Single-residue edits to a minibinder against ribonuclease VapC

The target is ribonuclease VapC from Burkholderiales, and the sequence used here may be one domain of it: MSLVHIDTSVLAKRYLHEPGSGEVDAMLAREDLRFGISDLVLVEMESIVARRRREPGGSAIDAAAIRLRLDGDLRTGFFHIVTLNASVLAEAQRLIAEASGGLSTLDSLHLASACTSGANILATDDRQLGRAARAVGLDVISFI
The starting binder is a minibinder of 63 residues: MNLRRRYRRAMAQAVRKYIRRLEKAKKSSKDYKEYERKEEEAWDEYIRKEVKIQEEMLRERRR

Predicted structure:
């Protein structure tokens, strides 16, 4: 059973209604896949929601409801949670050092989480992260 | 069947219903404005169902 690691660019489409949300939810409904996320998503999702609420029309976004849905997914075990531990940090450091095209700190932590958890696939809408993932042998799924 | 598997199966059923409603709306809508209205209704119903599934599973986890 394949493990798909999901970065925040894709995960946001589950909790915020935007183009690509239906396709993301269809992936999440596949019973032949397992899904992993980094601890980082808690902070990154909060940042995304706060930004979107400051944009035109953003007052309609119910941040508390989104937190409850994300918390529910975590507490029911919907996602395998990759903790940002010493192993993940060491792998992120190695990935940055070896990346010929550059790799941001946040992207390196998502990629390291995917690698250390044994993921086969990275789901991301970030093109630079997708390229880095392919360079280390992961398949990439995108919703852009 | 364990709690995680039951949750995923229930969510998969909800997602499939939502997807089918989108396909139906795409075929039956005369313009984009009508499609957009039908899509919003389908999304709202899907979210309400998702929340109910989570609430049920969280109650069962607490037992």
């Amino acid at each position: 059973m394949s493990l798909v690691h999901i970065d925040t660019s894709v995960l946001a489409k589950r909790y915020l209604h935007e183009p690509g949300s239906g396709e993301v939810d269809a992936m999440l409904a596949r019973e032949d896949l397992r899904f992993g996320i980094s601890d980082l998503v808690l902070v990154e999702m909060e940042s995304i929601v706060a930004r979107r609420r400051r944009e035109p029309g953003g007052s309609a976004i119910d941040a508390a409801a989104i937190r409850l849905r994300l918390d529910g997914d975590l507490r029911t075990g919907f996602f395998h949670i990759v903790t940002l531990n010493a192993s993940v940090l060491a792998e992120a450091q190695r990935l940055i050092a070896e990346a010929s095209g550059g790799l941001s700190t946040l992207d390196s932590l998502h990629l390291a989480s995917a690698c250390t958890s044994g993921a086969n696939i990275l789901a991301t809408d970030d093109r630079q992260l997708g390229r880095a993932a392919r360079a280390v042998g992961l398949d990439v799924i995108s919703f852009i | 069947m364990n709690l995680r598997r039951r949750y995923r199966r229930a969510m998969a059923q909800a997602v499939r219903k939502y997807i089918r409603r989108l396909e139906k709306a795409k075929k039956s809508s005369k313009d984009y404005k009508e499609y957009e209205r039908k899509e919003e209704e389908a999304w709202d119903e899907y979210i309400r169902k998702e929340v109910k599934i989570q609430e049920e599973m969280l109650r069962e986890r607490r037992r």
Every structure and every binding effect described here is computed, not measured, and any of them may turn out to be wrong.

The first variant carries the edit W43→F, in helix 2 of the binder. Predicted binding is reduced, and W43 stays. In the starting design, W43 lies against H17 and S21 of the target. With F43, the model finds no reliable placement for the binder, so there are no new contacts to read. Phenylalanine is aromatic too but smaller, and it may fill this spot less well.

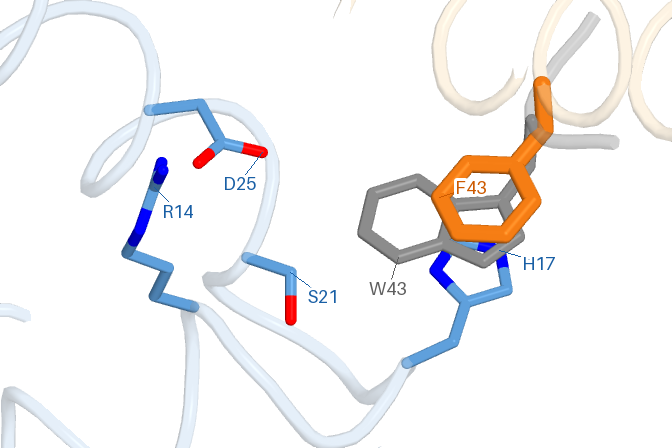
Close-up of W43→F, with the old side chain in gray, the new one in orange and target residues R14, H17, S21 and D25 in blue. Dashes in these pictures mark polar contacts in a single prediction; the text goes by what most predictions agree on, which may be fewer bonds.

The next variant tests R8→I, in helix 1 of the binder. Predicted binding is essentially unchanged, so the edit is not carried forward. The R8 side chain hydrogen-bonds to the backbone of target L33 and rests on F35 and F78. I8 gives up the hydrogen bond and F35, keeps F78 and touches E31. A greasy side chain against F78 probably makes up for much of the lost polar contact.

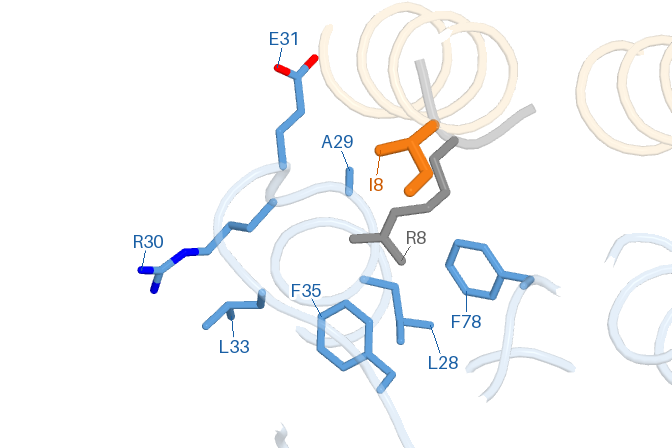
Close-up of R8→I, with target residues L28, A29, R30, E31, L33, F35 and F78.

V15→Y, further along helix 1, is the edit in the third variant. The modelled interaction gets weaker, and V15 is kept. V15 nestles against D25, A26 and A29 of the target, two of them alanines. The pose with Y15 is too uncertain to interpret. A bulky aromatic ring may simply be too large for a surface that a small valine covers closely.

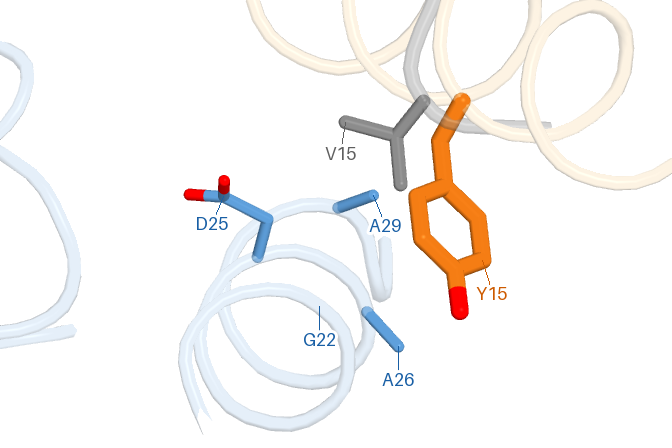
Close-up of V15→Y, with target residues G22, D25, A26 and A29.

Position 8 is edited again, this time R8→E. This is predicted to impair binding, and the current lead keeps R8. The edit swaps a positive charge for a negative one, removing the side chain that bonds to the backbone of L33 and rests on F35 and F78. No dependable pose emerges. Target E31 is close by, so repulsion between acids is a plausible cause.

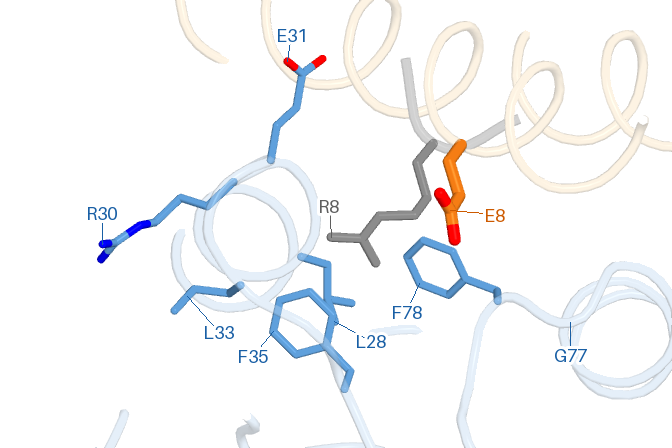
Close-up of R8→E, with target residues L28, E31, R30, L33, F35, G77 and F78.

In helix 2, the variant E39→F replaces an acid with an aromatic ring. Predicted binding is reduced, and E39 remains. E39 hydrogen-bonds to H17 of the target, a bond phenylalanine's side chain cannot make. The model does not settle on a trustworthy position for this variant, so what F39 would touch is unknown; its bulk and lack of polarity are the likely problems.

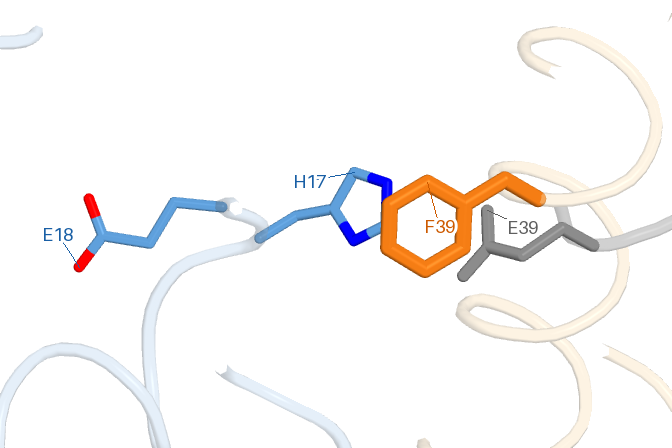
Close-up of E39→F, with target residues H17 and E18.

R8→K keeps the positive charge at position 8 in a different side chain. Predicted binding is improved, and K8 enters the current lead. The lysine side chain hydrogen-bonds to the backbone of both R30 and L33, where arginine reached only L33, and it lies against A29 and F78, giving up F35. The second hydrogen bond may account for the gain.

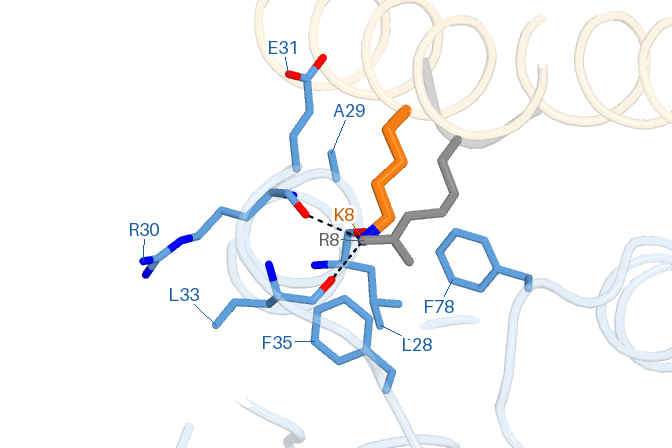
Close-up of R8→K, with target residues L28, A29, R30, E31, L33, F35 and F78.

K8→Y follows at the same position. The modelled interaction gets much weaker, and K8 stays. The edit removes the charged chain that bonds to the backbone of R30 and L33 and covers A29 and F78. The predicted pose is no longer reliable. Tyrosine is rigid and bulky where lysine is slender and flexible, which may be why it fits poorly here.

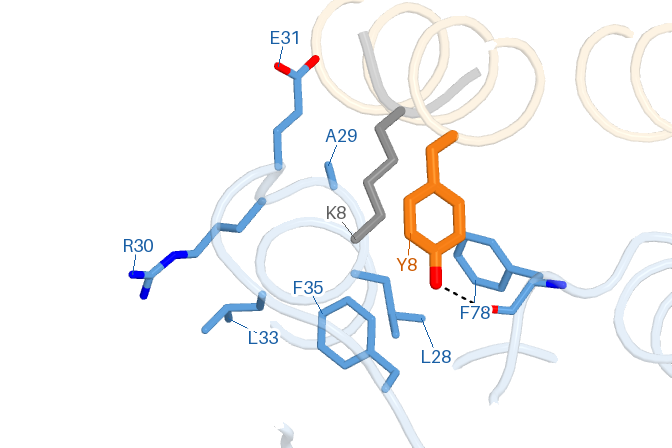
Close-up of K8→Y, with target residues L28, A29, R30, E31, L33, F35 and F78.

One position earlier in helix 1, the edit is Y7→L. It is predicted to improve binding by a large margin, and L7 joins the current lead. Both side chains rest on target F78, so the direct contact looks much the same. Elsewhere, binder Y18 now touches G22, and binder E50 no longer sits close to D73, an acid like itself. Leucine is a compact, fully nonpolar partner for F78, but the contacts only partly explain so large a gain.

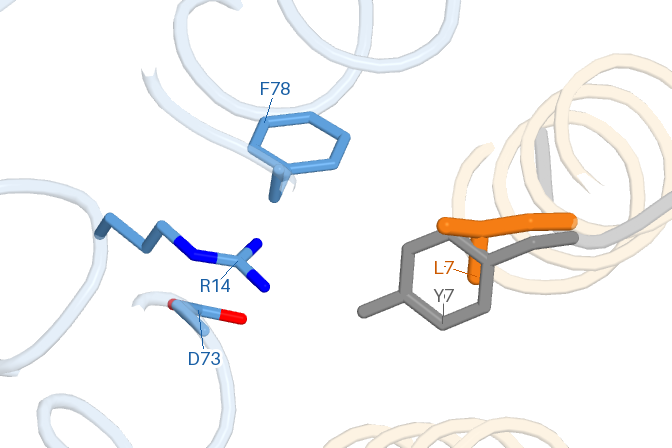
Close-up of Y7→L, with target residues R14, D73 and F78.

Another edit at position 15, V15→T, is tried on this new lead. Predicted binding is greatly reduced, and valine is retained. In this lead V15 touches G22, D25 and A26. Threonine is close to valine in size but carries a hydroxyl, and its variant has no pose worth interpreting. The likeliest reason is that this spot favors a purely nonpolar side chain.

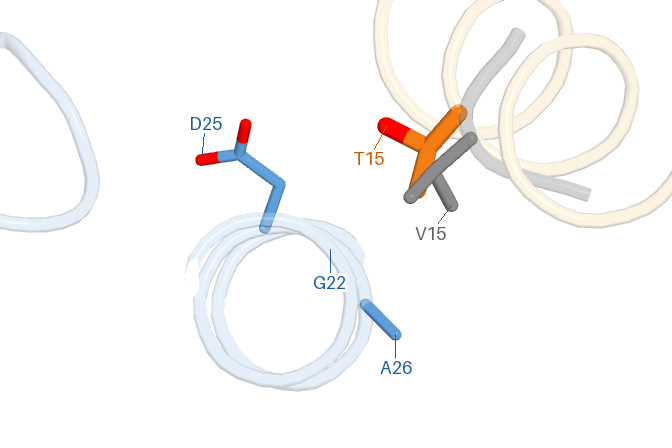
Close-up of V15→T, with target residues G22, D25 and A26.

M57→L lies near the end of helix 2. The modelled interaction becomes far weaker, and M57 stays. M57 only grazes T76 of the target, and L57 has no lasting contact at all. Other binder residues lose hold too: R5 leaves E31, and R61 gives up both its packing on T76 and its hydrogen bond to that residue's backbone. Why so mild an edit should disturb them is not clear from the contacts.

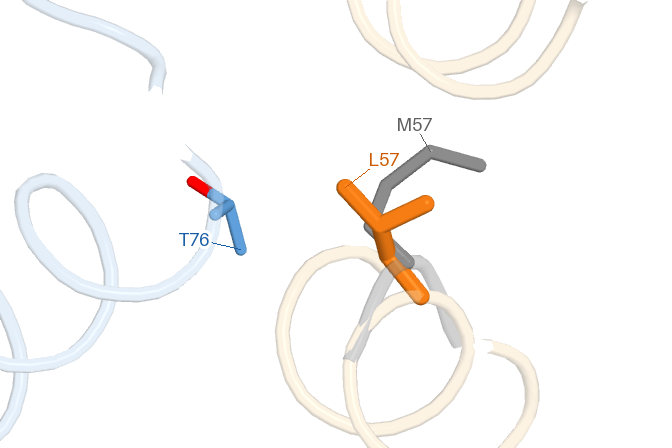
Close-up of M57→L, with target residue T76.

The variant Q54→W also changes helix 2. Predicted binding drops sharply, and Q54 is kept. The glutamine side chain hydrogen-bonds to the backbone of R69 and to D73, and it lies against G72. Tryptophan is much larger and cannot replace both bonds, which probably explains why the model loses a dependable pose.

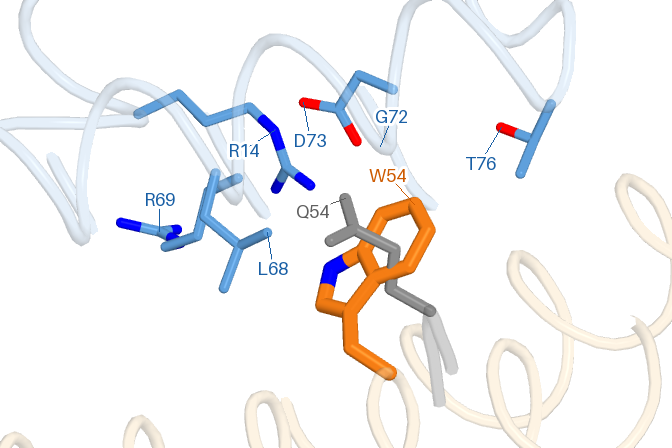
Close-up of Q54→W, with target residues R14, L68, R69, G72, D73 and T76.

R9→E reverses a charge in helix 1. This is predicted to impair binding severely, and R9 remains in the current lead. R9 forms a salt bridge with target E31; E9 instead places a second negative charge beside it. Binder R5 also loses its contact with E31, and R61 its hydrogen bond to the backbone of T76, while L3 picks up T76. Repulsion at E31 is the natural explanation.

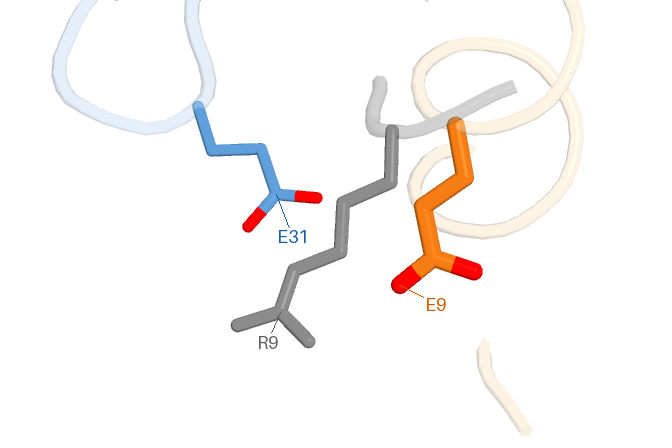
Close-up of R9→E, with target residue E31.

R61→Y sits close to the end of helix 2. Predicted binding is reduced, and the arginine stays. R61 rests on T76 and hydrogen-bonds to its backbone, whereas Y61 lies against R75 with no hydrogen bond. Binder L3, R4 and K8 gain contacts with T76, F78 and F35, but R5 loses E31, and K8 loses A29 and a hydrogen bond to the backbone of L28. The missing bond at T76 may be part of the cost.

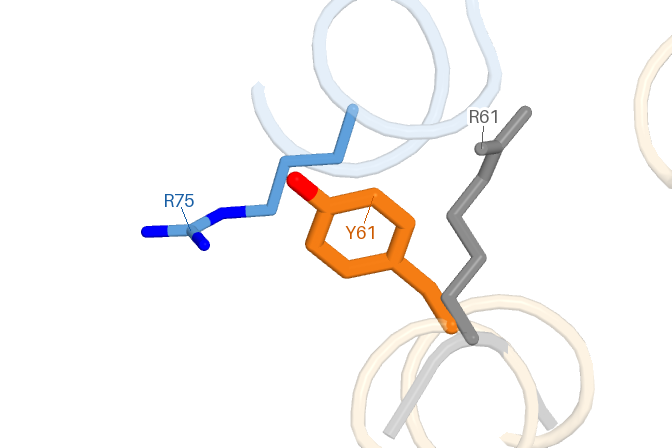
Close-up of R61→Y, with the old binder laid onto the new pose and target residue R75 shown.

E39→S returns to the position facing H17. Predicted binding is improved, and S39 becomes part of the current lead. The glutamate's hydrogen bond to H17 and its packing there are gone, and serine only skims that residue. In exchange, the neighboring binder residue E40 settles against H17, and I19 reaches G22. A small side chain at 39 may leave room for these contacts.

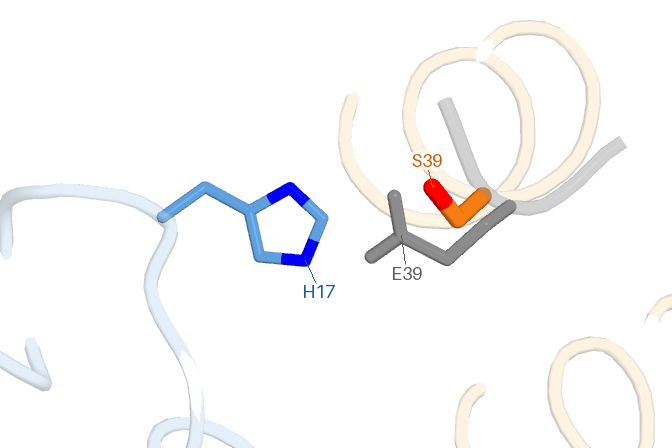
Close-up of E39→S, with target residue H17.

The variant D44→S alters a helix 2 residue. Predicted binding stays about the same, and D44 is kept. Neither side chain has a steady contact with the target. Binder E50 does gain a salt bridge with R69, without a visible benefit in the prediction. A position that points away from the target would be expected to matter little.

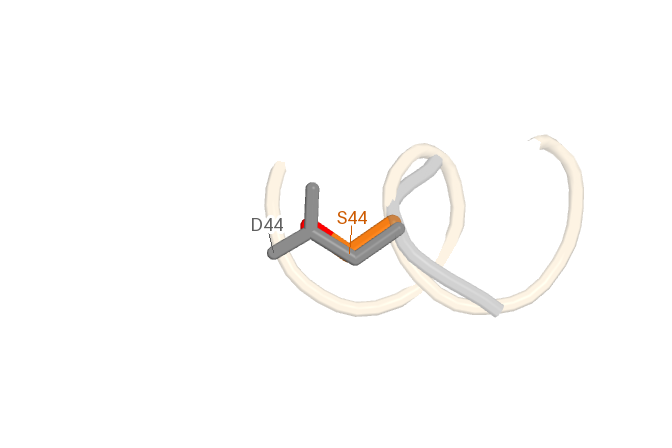
Close-up of D44→S, where no target residue is close enough to be drawn.

R62→E reverses a charge near the end of helix 2. The modelled interaction is neither clearly stronger nor clearly weaker, and R62 stays. R62 sits near target R75, a like charge; E62 forms a salt bridge with it. Binder R9 and W43 also gain contacts, with E31 and L16. On paper this should help, so the flat result is unexplained, though a salt bridge at the rim, exposed to water, may contribute little.

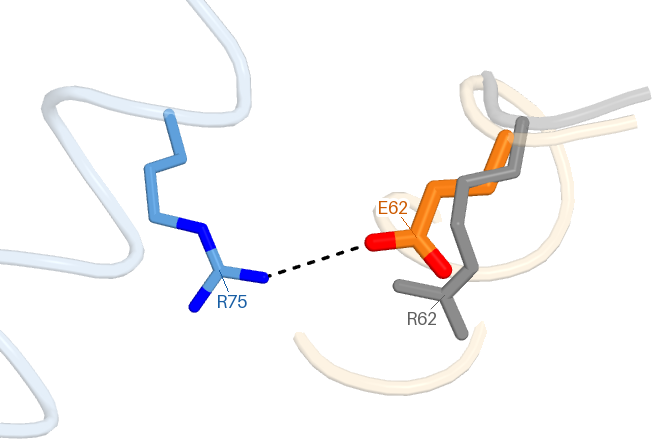
Close-up of R62→E, with target residue R75.

Y46→H swaps one ring for another in the middle of helix 2. Predicted binding is greatly reduced, and Y46 is retained. Y46 hydrogen-bonds to D25 of the target and lies against it, while H46 hardly meets it. Binder A12 and V15 gain A29 and W43 gains L16, but R5, K8 and M11 lose E31, A29 and L28. Histidine's smaller side chain probably falls short of D25.

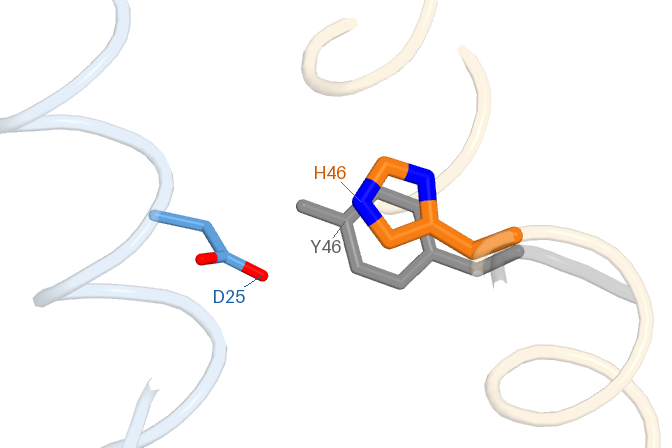
Close-up of Y46→H, with target residue D25.

E50→D shortens an acidic side chain in helix 2. Predicted binding is improved, and D50 is carried into the lead. E50 forms a salt bridge with target R14 alone, whereas D50 pairs with both R14 and R69; binder R9 also packs against E31. Keeping the negative charge while engaging a second arginine is a reasonable explanation.

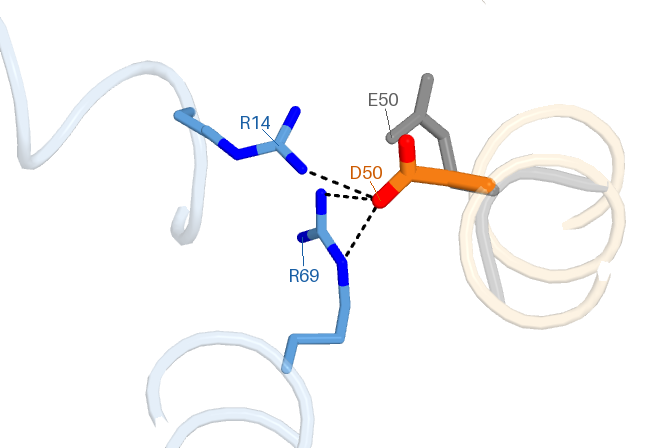
Close-up of E50→D, with target residues R14 and R69.

The overall best design is therefore the starting binder with Y7→L, R8→K, E39→S and E50→D, and its predicted binding is far better than at the start: MNLRRRLKRAMAQAVRKYIRRLEKAKKSSKDYKEYERKSEEAWDEYIRKDVKIQEEMLRERRR

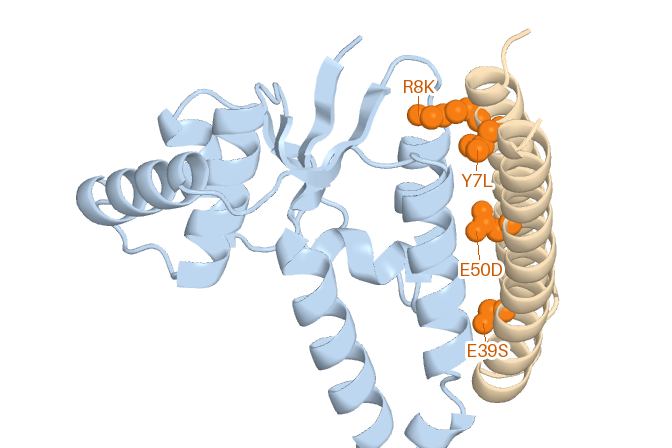
The whole final complex, with the target in pale blue, the binder in pale orange and the side chains that differ from the start as orange spheres.

Taken together, the predictions favor a binder that matches this target patch by patch. Around F78, helix 1 does best with leucine at 7 and lysine at 8, where isoleucine merely holds level with arginine, and glutamate and tyrosine fail. Near E31, position 9 needs a positive charge, not an acid. Against G22, D25 and A26, position 15 favors valine over both a bulky ring and a polar side chain of similar size.

In helix 2, W43 and Y46 are worth keeping as large aromatics over H17, S21 and D25, while position 39 favors small serine over phenylalanine. An acid at 50 suits R14 and R69, with aspartate preferred to glutamate. Q54 should stay polar to serve R69 and D73, and R61 is preferred to tyrosine beside T76. M57 also seems worth keeping, though the reason is unclear. Positions 44 and 62 tolerate the changes tried. The contacts of I47 and V51 with R69, and of L58 with R75 and T76, are modelled but untested by any edit.